# Mutating a minibinder against fluoroacetyl-CoA thioesterase

The target is bacterial fluoroacetyl-CoA thioesterase.

Target sequence: MCRKKNHKEGATMPGKEDLRPGLKHTESVVVTKELTVPEISSAYTGLADMPTVFATAYLLGFVEWTCLEAVKPYLEPGERTVGTAIDMRHTAATPVGMRVTAEVELTAVNGRMLEFSFICRDAVEEIAKGTHGRAIIGLERFMAKVSQKG

Starting binder: QTLVERVQDPNYTYEQMMQDMEDFKKEMEALSEKLEKIAGGSEKAEEKYEFAKQNYEDIMVTGEYAKENPEYLELLKVAFVILVKHFYKFAASL

Backbone model:
Amino acid sequence: MCRKKNHKEGATMPGKEDLRPGLKHTESVVVTKELTVPEISSAYTGLADMPTVFATAYLLGFVEWTCLEAVKPYLEPGERTVGTAIDMRHTAATPVGMRVTAEVELTAVNGRMLEFSFICRDAVEEIAKGTHGRAIIGLERFMAKVSQKG
Amino acid sequence: QTLVERVQDPNYTYEQMMQDMEDFKKEMEALSEKLEKIAGGSEKAEEKYEFAKQNYEDIMVTGEYAKENPEYLELLKVAFVILVKHFYKFAASL
């Protein structure tokens, strides 16, 4: 027996067995003019006259991105997550130039179904909170199924 | 003219904003020195100062776009006034 030292070489990468409730993640973004309500889409023509503050649509996208980053290390190659549900209260406006921080927590894991809670703050106050559902999917299989919509 | 009054002037320029921000930075630094001497162990006061400092830096970085875009300048005035008012409210609470 020549085992003199137990040193973990090539430590196990995180996997789905490590994806458990209590996982937390934080991201931040500075509100630019391009993240404001008038900038959501030219297809939504009435939005051009809206207040130039952080758009609820982009705040939702920011929350989605924060959750996606939280779980990305635990996914296999070829896997993604897709949003399945959102319940958000957006309760205060944030001007251009101000930072917004999202804190998310994985609160439930049921097979491929994930549930998060989130809180967002700007430099002054809490601006949003709620819950968000995501599903783990295989990208190739998912897109094949979309192609059969019909 | 107060800082808030100056910022709300329609003729307020990018150059004036950069000067006012530099002057405000000096006020923030003076408060930081005071906090080290008086409130040295207050985690809440240190967190509030750090948020103000981050807000200042974010406005400065975003302000690079305002140099050549008057619309951007008008939008940034809002964040700057909010920073100033909240900082003075914080300073007065000490």

Every structure and binding outcome here comes from computation, not experiment.

## Trial 1: Asn55→Phe

Problem: Asn55, in the binder's third helix, rests against target Ala123. What does phenylalanine do here?

Solution: The variant is expected to be a stronger binder and becomes the incumbent, the design that further mutations build on. Phe55 keeps the Ala123 contact and adds target Met98, while binder Ile82 gains target Pro95. The ring probably covers nonpolar surface beyond asparagine's reach.

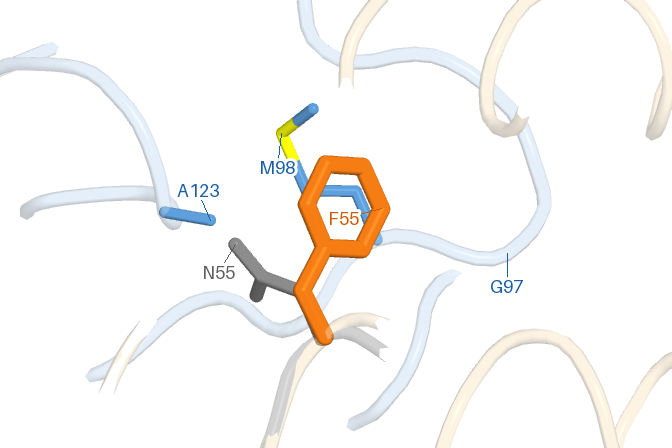
Asn55→Phe, with the old side chain gray, the new one orange, and target Gly97, Met98 and Ala123 blue. In every panel, a dashed line is a polar contact in that particular model; the text goes by what most predictions agree on, which may be fewer bonds.

## Trial 2: Thr62→Leu

Problem: Thr62, in helix 3, lies against target Gly97. How does the larger leucine fare?

Solution: A weaker binder is expected, so threonine stays. Leu62 adds target Val30, but packing is lost elsewhere, including binder Phe55 against target Ala123 and binder Asp58 against target Arg99. The extra bulk may shift the helix.

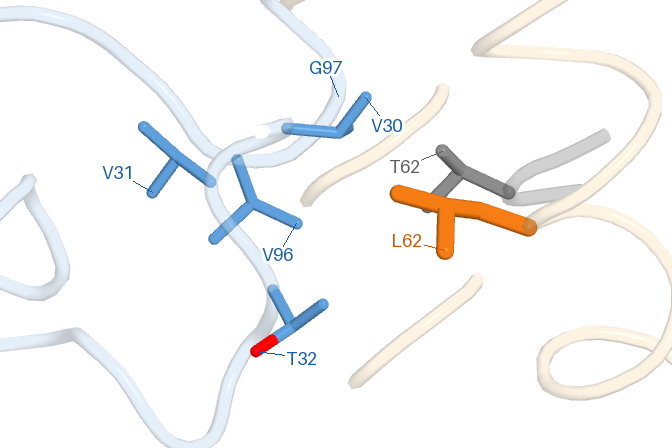
Thr62→Leu beside target Val30, Val96 and Gly97.

## Trial 3: Leu75→Met

Problem: Leu75, in helix 4, touches target Lys33, Thr52 and Val96. What changes with methionine?

Solution: Predicted binding is about the same, and the incumbent stands. Met75 meets the same residues, suggesting that either hydrophobic side chain can fill this space.

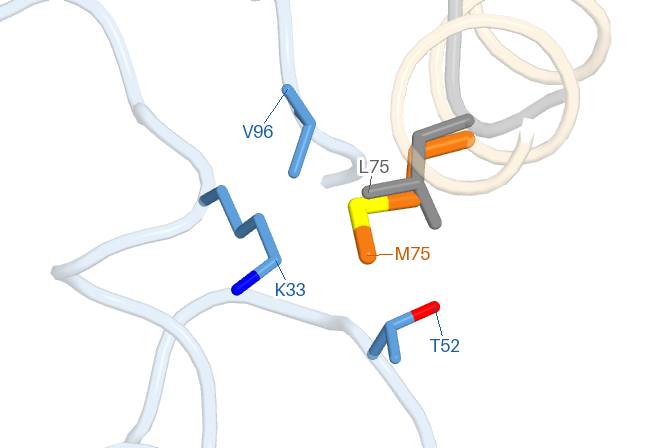
Leu75→Met among target Lys33, Thr52 and Val96.

## Trial 4: Tyr72→Asp

Problem: Tyr72, in helix 4, contacts target Lys33 and Val96 and hydrogen-bonds to that lysine's backbone. What if aspartate replaces it?

Solution: This design is expected to be a weaker binder and is dropped. Asp72 forms a salt bridge with Lys33 but loses the hydrogen bond and Val96, and binder Glu71 loses its Lys33 contact. The charge pair apparently cannot make up for them.

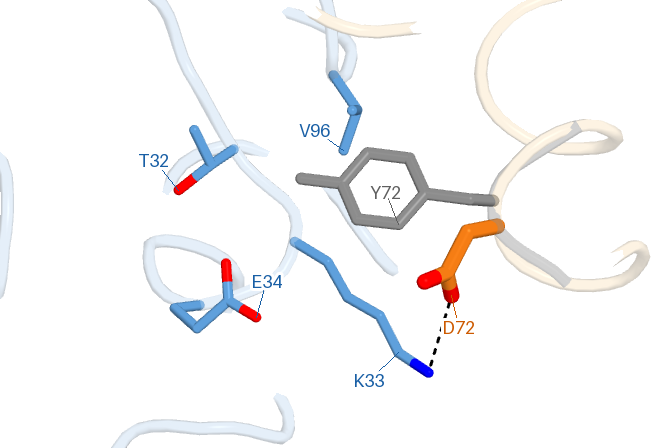
Tyr72→Asp near target Lys33 and Val96.

## Trial 5: Glu71→Arg

Problem: Glu71, in helix 4, leans on target Lys33. What follows from reversing its charge?

Solution: A far weaker binder is expected, so glutamate remains. The complex cannot be modelled with confidence; repulsion between arginine and the lysine is a plausible cause.

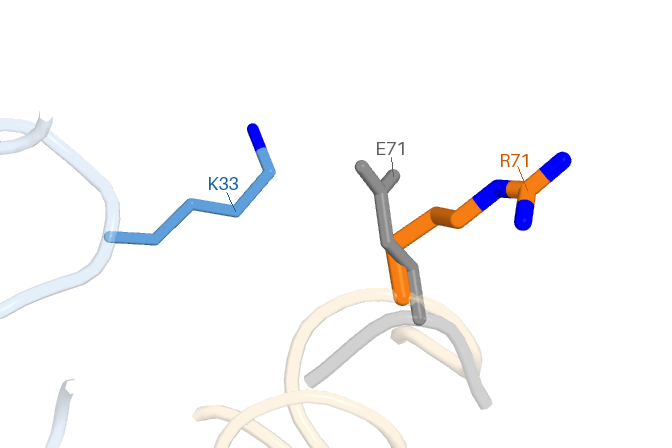
Glu71→Arg with target Lys33.

## Trial 6: Phe55→Ile

Problem: Binder Phe55 touches target Met98 and Ala123. How does isoleucine, also hydrophobic, compare?

Solution: It is expected to give a much weaker binder, and Phe55 stays. No reliable binding arrangement emerges. A shorter, branched side chain may lack the ring's reach and flat face.

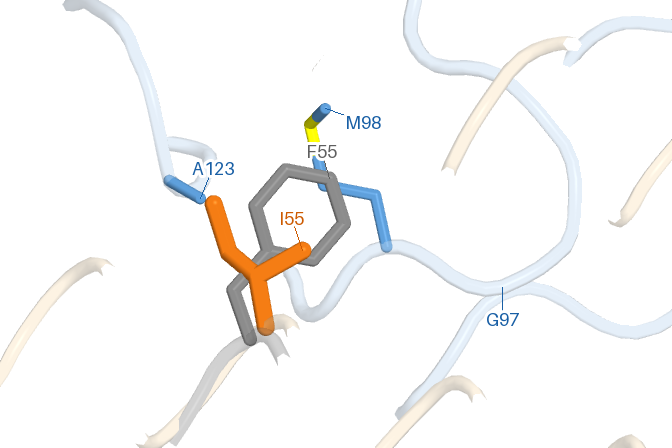
Phe55→Ile overlaid on the incumbent's pose, with target Gly97, Met98 and Ala123.

## Trial 7: Leu75→Pro

Problem: Binder Leu75 sits against target Lys33, Thr52 and Val96. What happens with proline?

Solution: The variant is expected to be a far weaker binder and is discarded. Its placement on the target is uncertain. Proline lacks the backbone hydrogen that a helix uses for bonding, so it probably distorts helix 4.

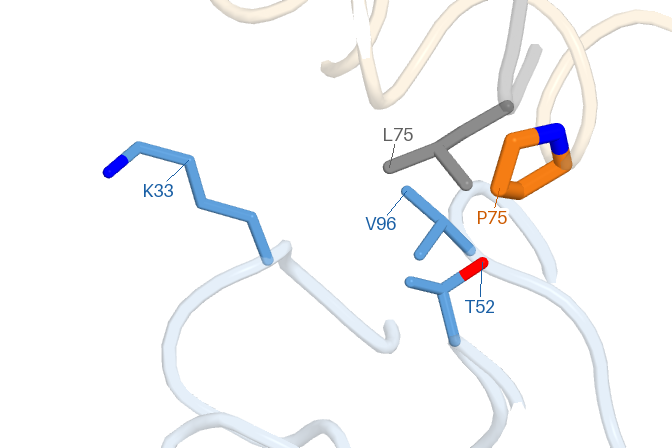
Leu75→Pro with target Lys33, Thr52 and Val96.

## Trial 8: Phe51→Ile

Problem: Phe51, in helix 3, makes no consistent contact with the target. What does isoleucine do in its place?

Solution: The result is expected to be a much stronger binder and becomes the incumbent. Ile51 settles against target Ala123. Its compact shape may fit better than a ring, though this contact alone does not explain so large a gain.

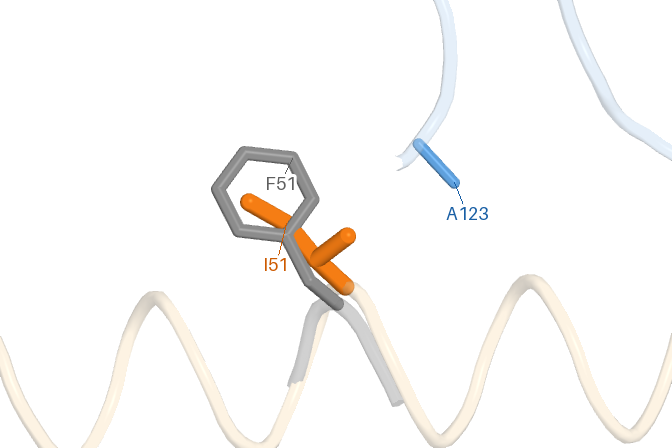
Phe51→Ile beside target Ala123.

## Trial 9: Ile82→Val

Problem: Ile82, in helix 4, has been touching target Pro95 and Met98. What is the effect of trimming one carbon?

Solution: A comparable binder is expected, and isoleucine is retained. Val82 keeps Met98 but no longer reaches Pro95, which suggests that the lost contact contributes little.

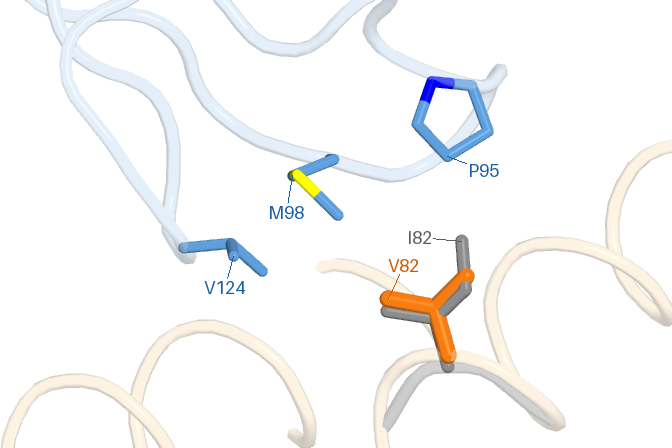
Ile82→Val near target Pro95, Met98 and Val124.

## Trial 10: Thr62→Leu

Problem: Binder Thr62 still rests on target Gly97. How does leucine fare with Ile51 now in the binder?

Solution: This time a far weaker binder is expected, and Thr62 stays. No dependable model of the complex results. With no side chain, glycine allows a close approach that may leave too little room for leucine.

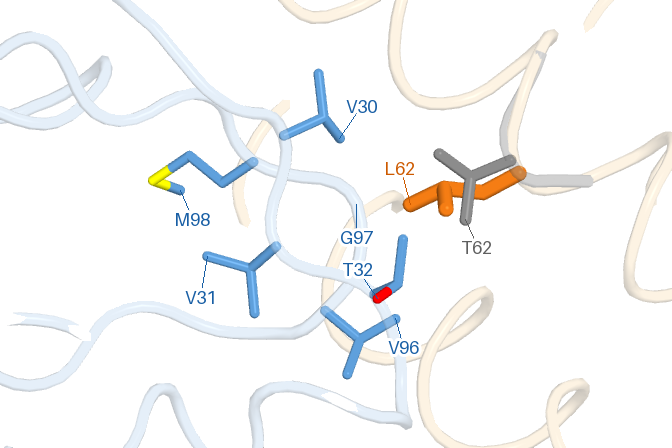
Thr62→Leu overlaid on the incumbent's pose, near target Val30, Gly97 and Met98.

## Trial 11: Ala39→Pro

Problem: Ala39 lies in a binder loop without lasting target contact. What does proline change?

Solution: Expected binding is essentially unchanged, so the incumbent holds. Pro39 does not engage the target either, and the loop seems to tolerate its rigidity.

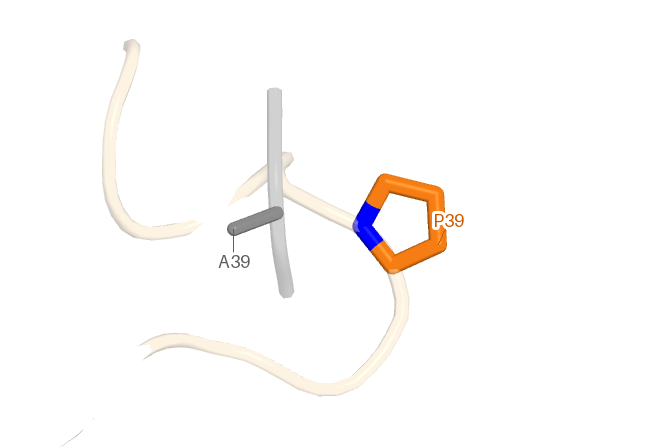
Ala39→Pro, with no target residue close enough to show.

## Trial 12: Ala79→Gly

Problem: Ala79, in helix 4, only grazes target Pro95 and Val96. What comes of removing its methyl group?

Solution: The design is expected to be a weaker binder and is set aside. Gly79 grazes the same residues and binder Val78 gains Pro95, so contacts do not explain the decline. Glycine's flexibility may destabilize the helix.

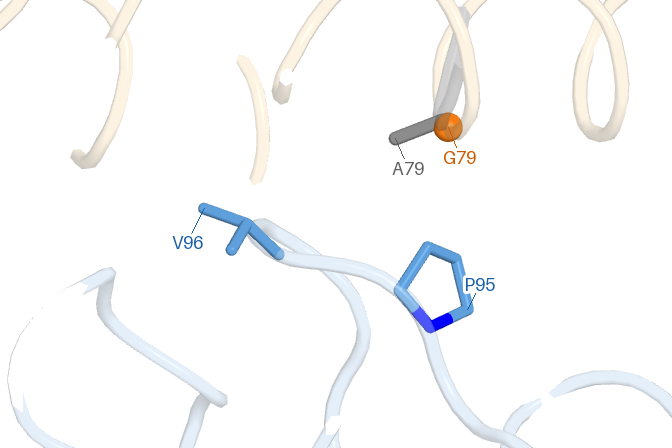
Ala79→Gly opposite target Pro95 and Val96.

## Trial 13: Asn69→Asp

Problem: Asn69, in a binder loop, has no regular partner on the target. What does a negative charge do here?

Solution: A stronger binder is expected, and the mutation is carried forward. Asp69 forms a salt bridge with target Lys33. The likely advantage is that it adds a charge pair without giving up an existing contact.

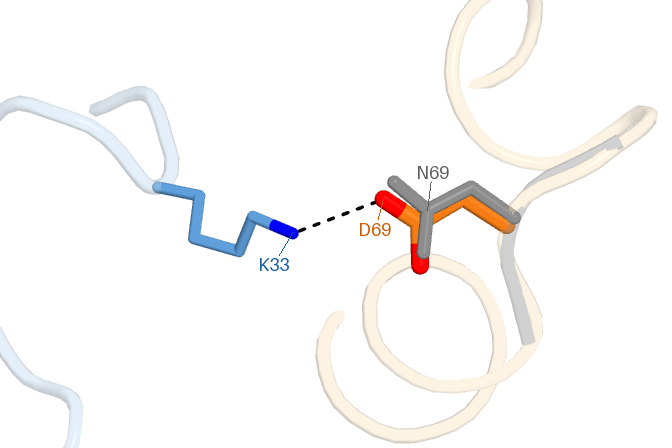
Asn69→Asp with target Lys33.

## Trial 14: Ile51→Phe

Problem: Binder Ile51 contacts target Ala123. What happens when phenylalanine returns?

Solution: The reversal is expected to make a much weaker binder, so Ile51 stays. Phe51 also touches Ala123 here, and binder Val78 gains target Pro95. Contacts leave the loss unexplained, though the ring may simply fit less well.

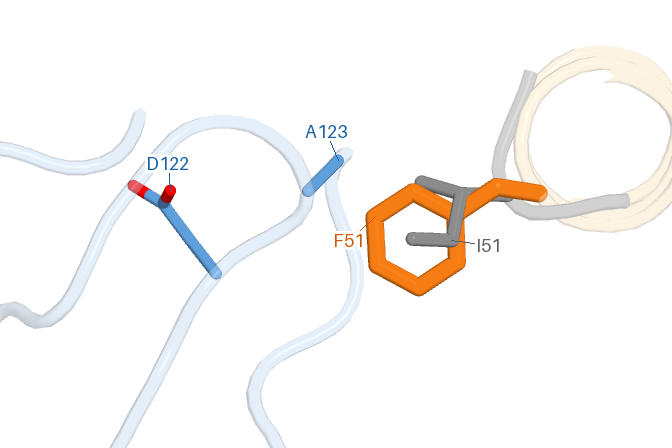
Ile51→Phe near target Asp122 and Ala123.

## Trial 15: Ala79→Trp

Problem: Binder Ala79 now brushes only target Val96. How does the much larger tryptophan fare?

Solution: A far weaker binder is expected, and alanine remains. The variant cannot be placed reliably on the target. The bulky rings probably find no room between helix 4 and the target loop.

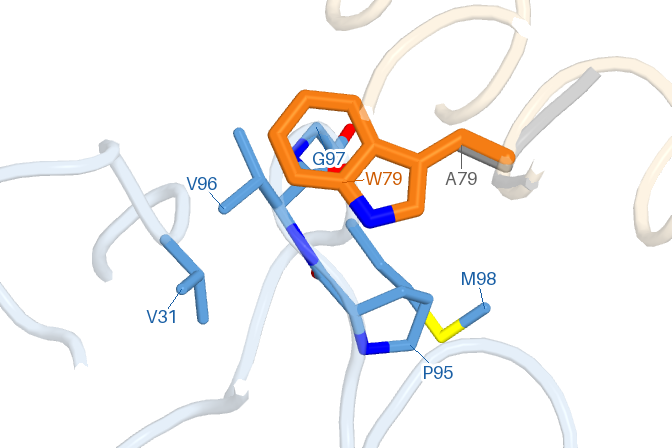
Ala79→Trp overlaid on the incumbent's pose, with target Pro95, Val96 and Met98.

## Trial 16: Phe55→Gln

Problem: Binder Phe55 spans target Met98 and Ala123. What does flexible, polar glutamine do there?

Solution: This variant is expected to be a weaker binder and is not kept. Gln55 holds Ala123 but loses Met98, while binder Val78 gains target Pro95. The ring's contact with methionine again appears to matter.

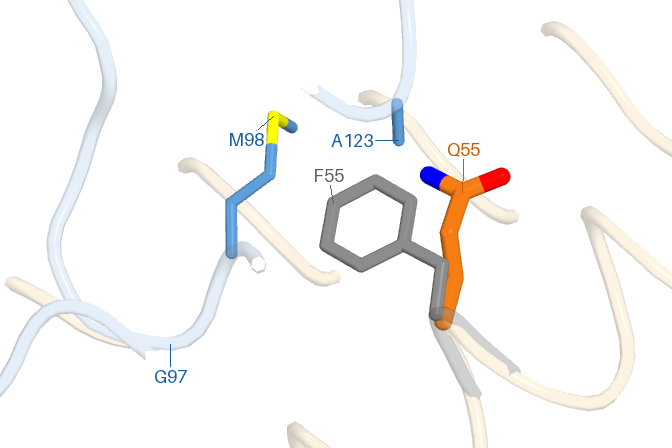
Phe55→Gln beside target Gly97, Met98 and Ala123.

## Trial 17: Asp58→Pro

Problem: Asp58, in helix 3, touches target Val30 and forms a salt bridge with target Arg99. What results from proline?

Solution: The design is expected to be a much weaker binder, leaving the incumbent in place. No trustworthy complex is predicted. Proline removes the charge and probably bends the helix, and this trial cannot separate those effects.

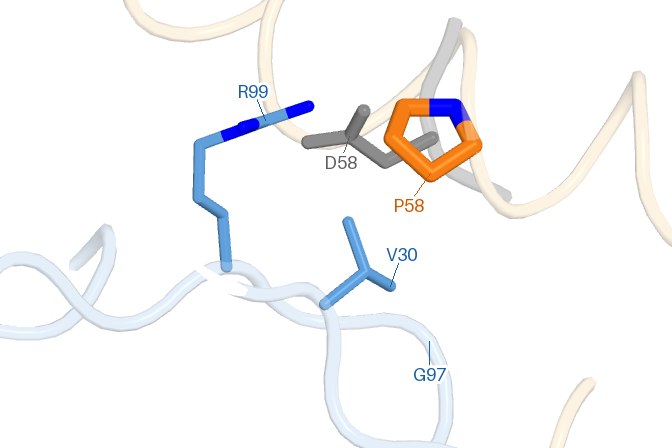
Asp58→Pro overlaid on the incumbent's pose, with target Val30, Gly97 and Arg99.

## The final design

The best design carries Phe51→Ile, Asn55→Phe and Asn69→Asp. It is expected to be a far stronger binder than the starting design, and its interface is modelled with confidence.

Final sequence: QTLVERVQDPNYTYEQMMQDMEDFKKEMEALSEKLEKIAGGSEKAEEKYEIAKQFYEDIMVTGEYAKEDPEYLELLKVAFVILVKHFYKFAASL

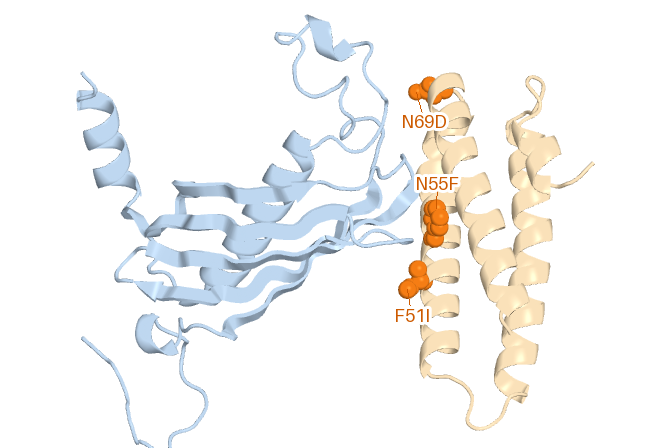
The final complex, with the target pale blue, the binder pale orange and the mutated side chains as orange spheres.

## What this target wants from a binder

On helix 3, the predictions favor compact, hydrophobic Ile51 against target Ala123 and aromatic Phe55 across target Met98 and Ala123. They also favor keeping acidic Asp58 beside target Arg99 and small Thr62 over target Gly97.

Around target Lys33, they favor salt bridges from binder Asp69 and Glu71, with Tyr72 bonding to the lysine's backbone and covering target Val96. Helix 4 also supplies hydrophobic contacts, with leucine or methionine suiting position 75, isoleucine or valine position 82, and alanine position 79.

The predictions disfavor proline at helical binder positions 58 and 75, added bulk at 62 or 79, glycine at 79, phenylalanine at 51 and a positive charge at 71. They also weigh against trading away the rings at 55 and 72, even when the replacement at 72 gains a salt bridge.